The nanobody covered a largely helical face of RelE, an addiction module toxin from the DPANN group, together with the neighbouring edge of the toxin's N-terminal strand. This surface mixed exposed hydrophobic side chains with polar and charged ones. All structures and binding outcomes described here came from computation, and none was measured experimentally.

Target sequence: MAYALELTQTARAKIAALQKKNNVAFVAVGKKVNQVLENPYRFKPLKAPLQGLWRVHIDSSFILLYSIDESRKTVVVQNYAHHDEAYR

Starting nanobody sequence: QVQLVETGGGLVQAGGSLRLSCAASGSIFSLFNMGWFRQAPGKEREFVATISGDGDKTYYADSVKGRFTISRDNGKNMVYLQMHSLKPEDTAIYYCAATFGGGEPSASGYRYWGQGTQVTVSS

A model of the two together, with the target as the first chain:
């Protein structure tokens, strides 16, 4: 398979909390992460000042931010956050 | 980054027991749904057992219920399949598989696969 998966400490903590407290959202995150791993370039690249980040919507309120490290063939999930706070 | 290595396969008489182990790499192991699947020669790969990342949800194929137990140790990044009352029809290559997040107990939902370990049950 083409891409490995890593999570930042921030993303890991938030997503682990979903596993315990909101299984529906956790499943949705999993589906989107697997779509990203199939083709990390299929979703939206962000522009300045957030160049290098990509985003995918989990639901109407939350997004997943990730980066792509082609030298290691790795997707790094940077954050899971409400869209109002994700870009701060 | 997720690498899966199965061990514990071998030859056993019908009615016997084996314990399969799967060593996984990576710091996010507890967020991966893990499973055991098997494939006999000339047959399709089939679901055997799955376990959620936190260990709270397990699912078994009807053909193995009551005989097999899946478990995991997130501190050691290990998944186990304890097999009892083995039958010749359990003969197959057994694969450990992983996918991020939760999901349905089906092979199509699993992204990462080990190389497999052979289990042979003699009559």

Residues were numbered sequentially along each chain, without an antibody numbering scheme. In the starting model, CDR1 lay across the helix carrying target R12, A16 and Q19, and CDR2 also reached Q19. From CDR3, F100 rested against target L5, L7, G30 and V33, while R111 met target N34 and L37. Each variant was made from the current lead, initially the starting design, and compared with it. All mutations were in the nanobody.

The CDR1 mutation F32Y ranked higher than the starting design. Tyrosine kept the aromatic ring and added a hydroxyl, but like phenylalanine it only grazed target L5. Elsewhere, nanobody E104 formed a salt bridge with target K31, and nanobody I28 lost its packing on L5. The local contacts did not explain the gain, which may have been an indirect effect on the loops. This variant became the current lead.

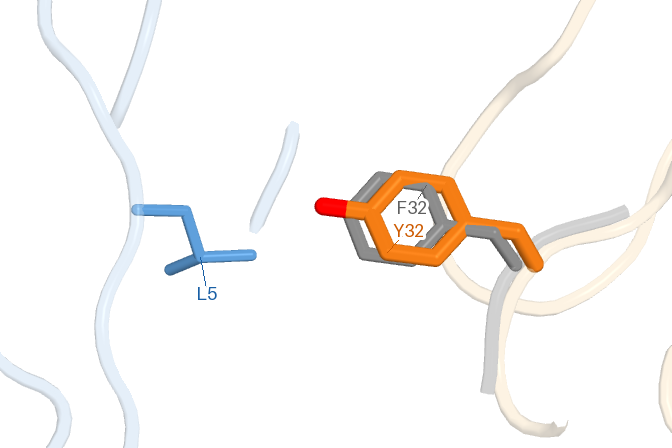
F32Y beside target L5, with the old side chain in gray, the new one in orange and the target's residues in blue. Dashes in these pictures mark polar contacts in a single prediction; the description keeps to bonds found in a majority of the models.

With I28D, also in CDR1, computed binding went up. Isoleucine had packed against target R12, whereas aspartate kept that packing and added a salt bridge. Answering the arginine's positive charge probably accounted for the gain, which came even though the E104 salt bridge and the contact between F100 and target G30 disappeared. D28 was carried forward alongside Y32.

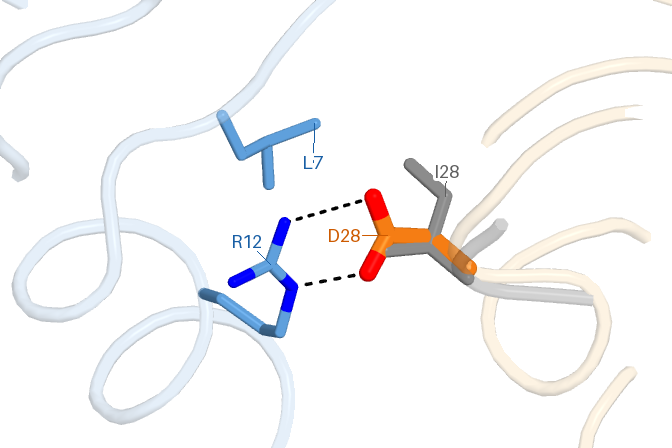
I28D with target L7 and R12.

G103I, in CDR3, ranked lower. Neither residue made a lasting contact with the target, so the interface offered no direct explanation. A β-branched side chain may have restricted a loop that relied on the flexibility of glycine. G103 was retained.

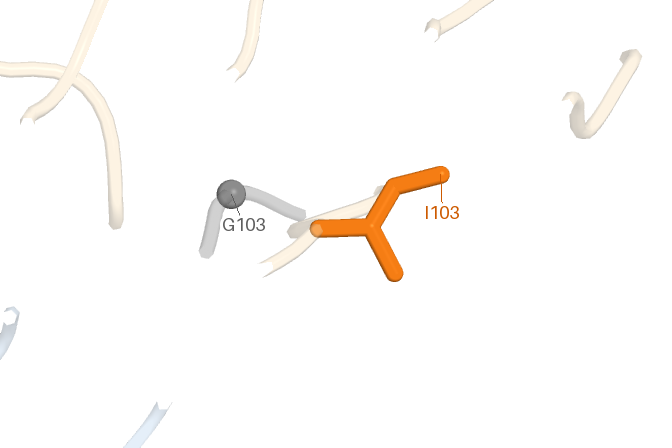
G103I, with no target residue near enough to be drawn.

The predicted effect of Y32P+R111N was strongly negative. In the current lead, Y32 brushed target L5, and R111 packed on target L37 and hydrogen-bonded to the backbone of target Y3. The variant could not be placed reliably on the toxin, leaving no new contacts to interpret. Proline could have distorted CDR1, and asparagine lacked the reach of arginine, but their effects could not be separated. Neither was kept.

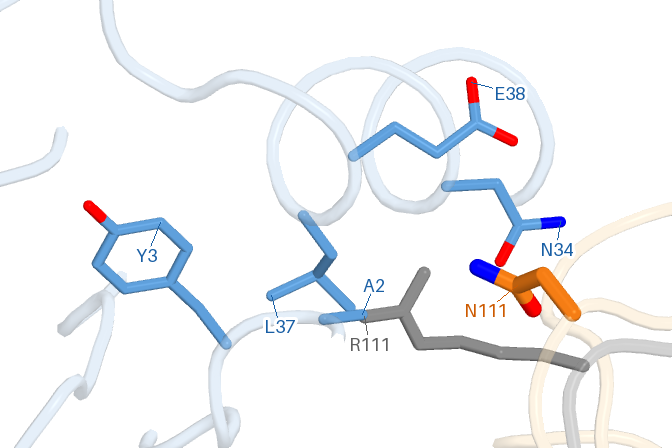
R111N with target A2, Y3, N34, L37 and E38.

F100L+G102N, both in CDR3, made the modelled interaction much weaker. F100 had packed against target L5, L7, I15 and V33 and formed a backbone hydrogen bond with N34; leucine kept only the V33 contact. G102 had lightly touched target F26 and V27, while asparagine found no steady partner. Nanobody D54 also lost hold of target Q19, and Q1 lost a hydrogen bond to the target's L5 backbone. Leucine was plausibly too small for this hydrophobic patch, although G102N may have shared the blame. The pair was discarded.

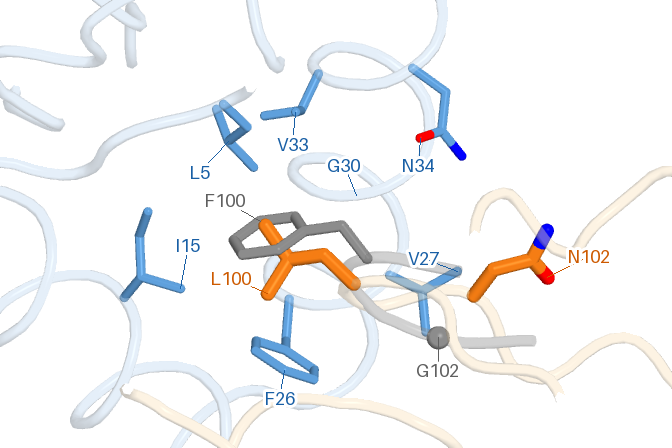
F100L+G102N with target L5, I15, F26, V27, G30, V33 and N34.

R111W, in CDR3, was expected to reduce affinity sharply. Tryptophan packed on target A2, L37 and E38, but gave up the arginine's hydrogen bond to the Y3 backbone. Hydrogen bonds from nanobody Q1, D54 and F100 were lost as well. This suggested that the rigid indole found room only by shifting the nanobody, so R111 stayed.

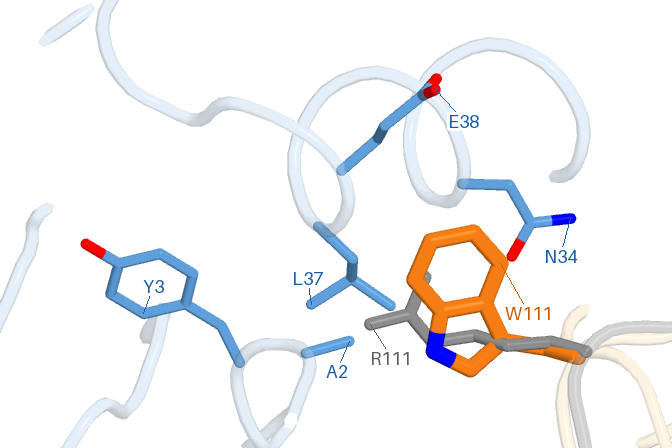
R111W with target A2, Y3, N34, L37 and E38.

Computed binding went down with D28F. The CDR1 phenylalanine spread across target E6, L7 and R12, but could not replace the aspartate's salt bridge with R12. Charge pairing appeared to be worth more here than broader packing, and the current lead was unchanged.

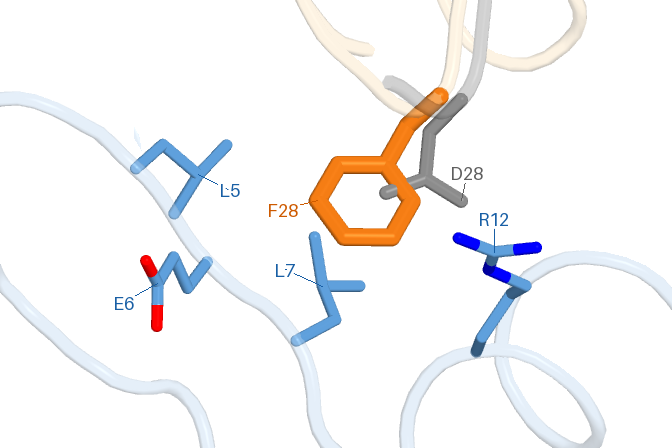
D28F with target L5, E6, L7 and R12.

For S30D+G109E, the modelled interaction got stronger. In CDR1, D30 preserved the serine's backbone hydrogen bond to target Q19 and added a salt bridge with R12. D28 kept its own salt bridge to that arginine, though it no longer packed against it, and Q1 lost its hydrogen bond to the target's L5 backbone. In CDR3, glutamate lightly touched target K31, where glycine had made no steady contact. Extra negative charge facing basic residues was a plausible explanation, but neither mutation was tested alone. Both entered the current lead.

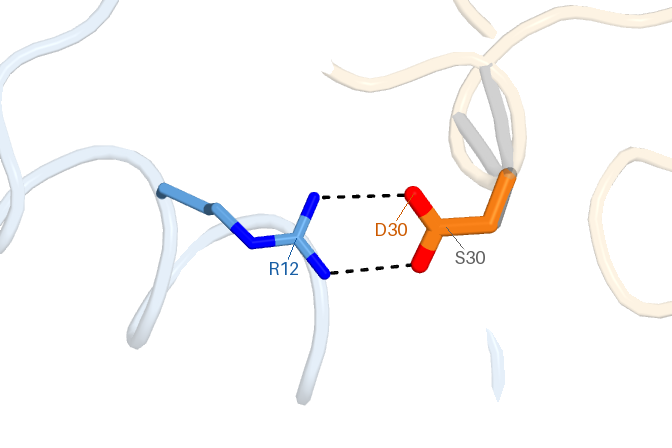
S30D with target R12.

The CDR2 pair S52N+D56L left the ranking essentially unchanged. Asparagine, like serine, merely skimmed target Q19. Leucine removed the salt bridge between D56 and target K20 and made no lasting contact in its place. That salt bridge therefore seemed dispensable, unless S52N had offset its loss. The pair was not adopted.

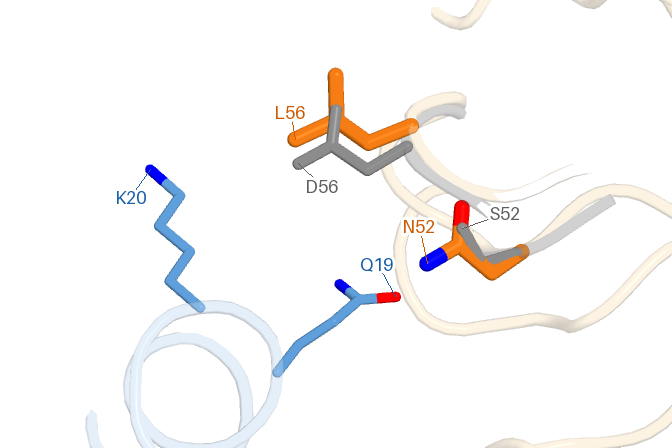
S52N+D56L with target Q19 and K20.

Y32M had a negative predicted effect. Methionine lost the tyrosine's faint contact with target L5, while neighbouring nanobody L31 gained packing on target R12. Such small changes hardly explained the result. Since tyrosine had also outranked phenylalanine, its ring and hydroxyl together may have supported the shape of CDR1. Y32 was retained.

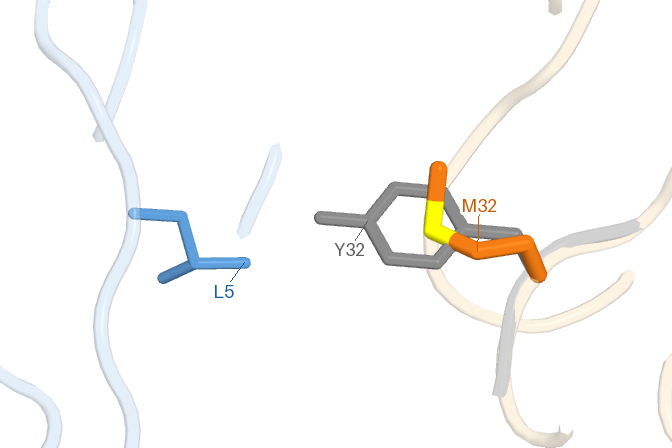
Y32M with target L5.

G101E ranked far lower. This CDR3 glycine had lain close to target F26 and G30, scarcely touching them. Glutamate packed on F26, but the backbone hydrogen bonds from nanobody G53 and D54 to target Q19 were lost. A charged side chain in this tight, nonpolar space probably pushed the nanobody out of position, and the mutation was dropped.

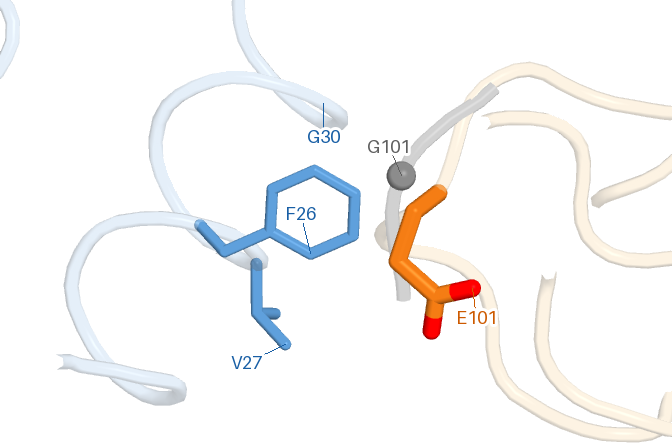
G101E with target F26, V27 and G30.

With L31Y in CDR1, computed binding fell steeply. Leucine had packed on target A16 and F26. Tyrosine kept A16 and hydrogen-bonded to the backbone of target R12, but lost F26. The D30 salt bridge and the hydrogen bonds from G53 and D54 to Q19 also disappeared. The larger ring apparently fitted poorly enough to disturb the surrounding polar contacts, so L31 stayed.

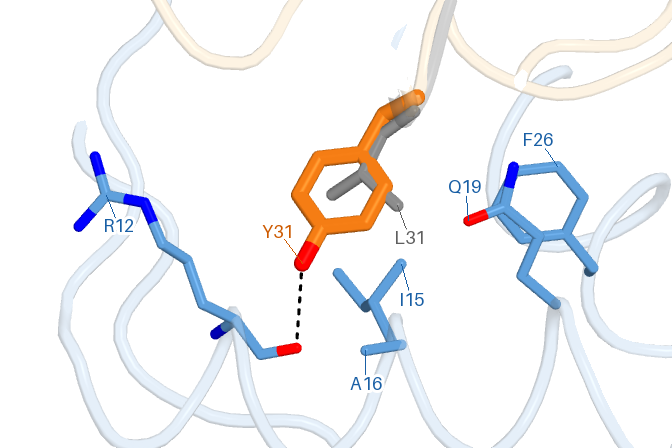
L31Y with target R12, I15, A16, Q19 and F26.

S52F+G102S was expected to reduce affinity. In CDR2, a marginal contact with target Q19 gave way to an equally marginal one with N23. In CDR3, serine lost the glycine's light touch on target F26 and V27. Both variants that replaced G102 had ranked lower, consistent with a preference for glycine, but each included another mutation. The current lead stood.

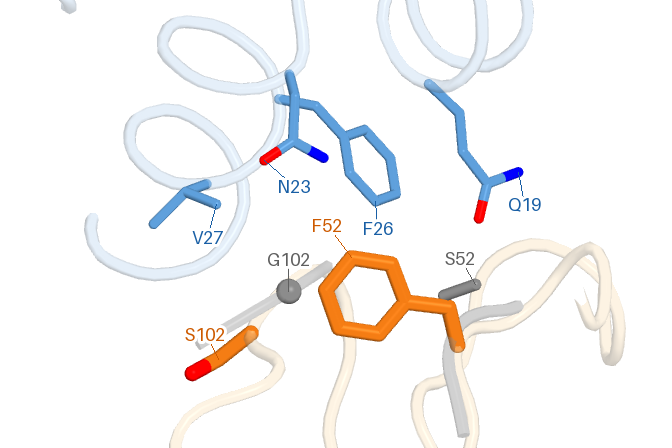
S52F+G102S with target Q19, N23, F26 and V27.

D30N+L31V weakened the modelled interaction greatly. Asparagine kept the backbone hydrogen bond to target Q19 but, being neutral, lost the salt bridge with R12, on which D28 now packed again. Valine still contacted target A16 and F26. The missing charge was the more visible change, yet the shorter side chain at position 31 could also have been responsible. Neither CDR1 mutation was kept.

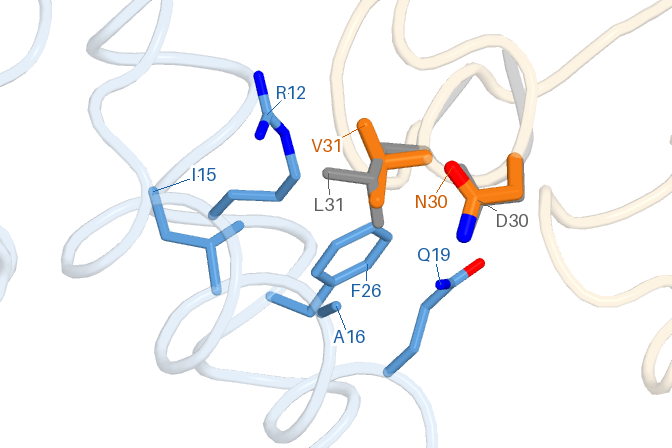
D30N+L31V with target R12, I15, A16, Q19 and F26.

The reversion D28I ranked lower. Isoleucine packed on target R12 without forming a salt bridge, and nanobody F100 lost contact with target I15. Aspartate was thus preferred at position 28 even with D30 already pairing with the same arginine, and it was retained.

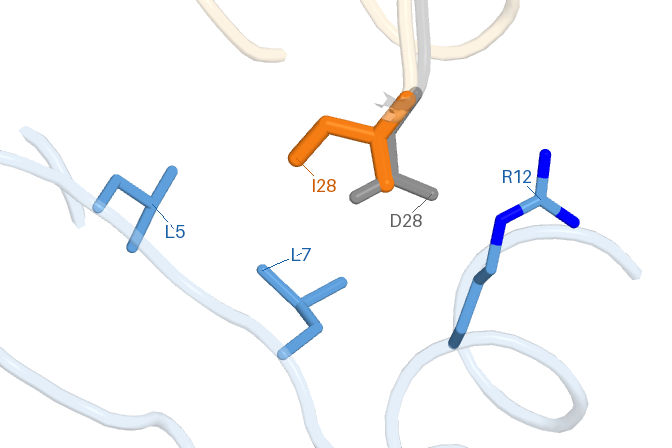
D28I with target L5, L7 and R12.

On its own, L31V had a strongly negative predicted effect. Valine touched the same target residues as leucine, A16 and F26, while Q1 regained its hydrogen bond to the target's L5 backbone and F100 its packing on target G30. These contacts did not explain the drop; the shorter, β-branched side chain perhaps filled the space less well. L31V was evidently sufficient for a large loss, so D30N+L31V could not establish the value of D30. Leucine was kept.

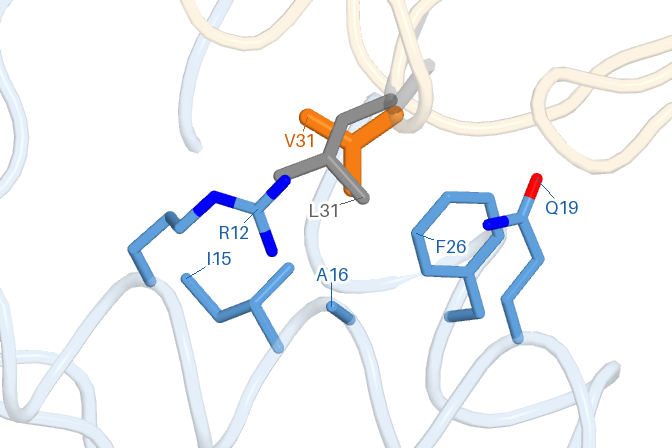
L31V with target R12, I15, A16, Q19 and F26.

K57S, in CDR2, made little difference to computed binding. Lysine had only brushed target N23, and serine made no steady contact, as might be expected of a tolerant position at the rim. The current lead did not change.

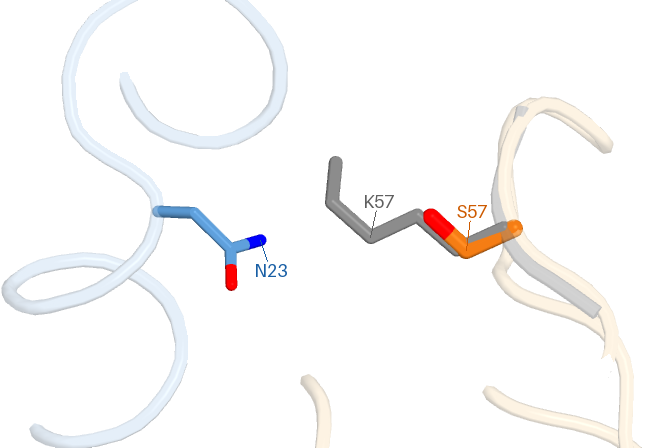
K57S with target N23.

The CDR2 mutation G53E ranked much lower. Glutamate packed on target F26 but lost the glycine's backbone hydrogen bond to Q19. D54 also came away from Q19, and F100 exchanged target I15 for G30. New hydrogen bonds from nanobody R111 and Y112 to the target backbone at N34 and Y3, respectively, did not compensate. Glycine probably allowed CDR2 to approach Q19 closely, and it was retained.

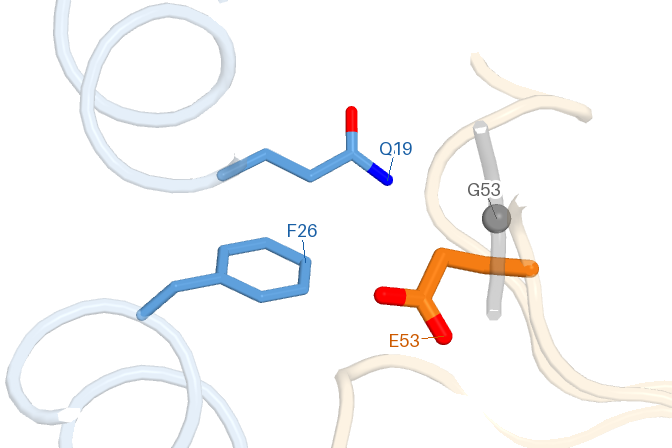
G53E with target Q19 and F26.

D56P ranked about level with the current lead. Proline abolished the salt bridge with target K20 and made no lasting contact of its own. With no accompanying mutation, this supported the view that the D56 salt bridge contributed little, perhaps because nanobody D54 could also pair with K20. The mutation was not carried forward.

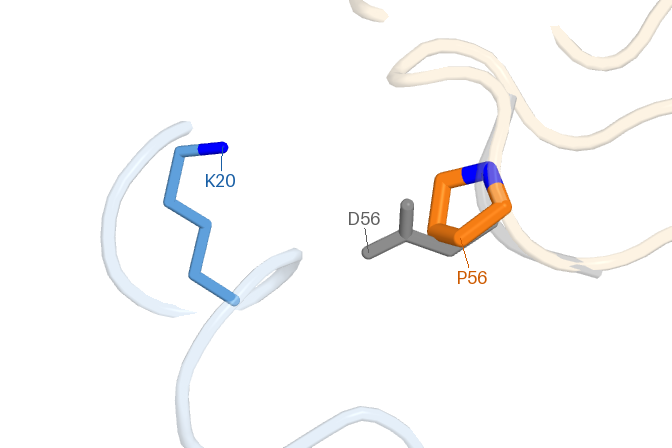
D56P with target K20.

The best design overall was F32Y+I28D+S30D+G109E, which ranked far higher than the starting nanobody and had a confidently predicted interface.

Final nanobody sequence: QVQLVETGGGLVQAGGSLRLSCAASGSDFDLYNMGWFRQAPGKEREFVATISGDGDKTYYADSVKGRFTISRDNGKNMVYLQMHSLKPEDTAIYYCAATFGGGEPSASEYRYWGQGTQVTVSS

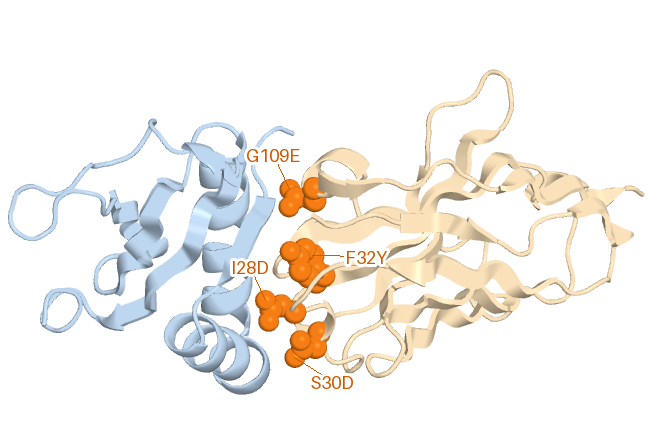
The final complex, with the target in pale blue, the nanobody in pale orange and side chains that differ from the start as orange spheres.

Taken together, the predictions favored a binder that met target R12 with negative charge and fitted the nearby hydrophobic surface closely. Aspartate was clearly preferred at nanobody position 28, while D30 and E109 were supported only as a pair. Position 31 favored leucine against target A16 and F26, over both valine and tyrosine, and position 32 favored tyrosine despite little direct contact. F100 covered target L5, L7, I15 and V33, making a large aromatic residue the prudent choice there, although it was never changed alone. Beside target L37, the flexible R111 was preferred to tryptophan.

The predictions also favored glycine at nanobody positions 53, 101 and 103, and less certainly at 102, along with intact backbone hydrogen bonds from CDR2 to target Q19. Positions 56 and 57 tolerated the changes tried. The mutations to avoid were those that removed the charge at position 28, resized L31 or crowded the close-fitting loops, even when they created new contacts.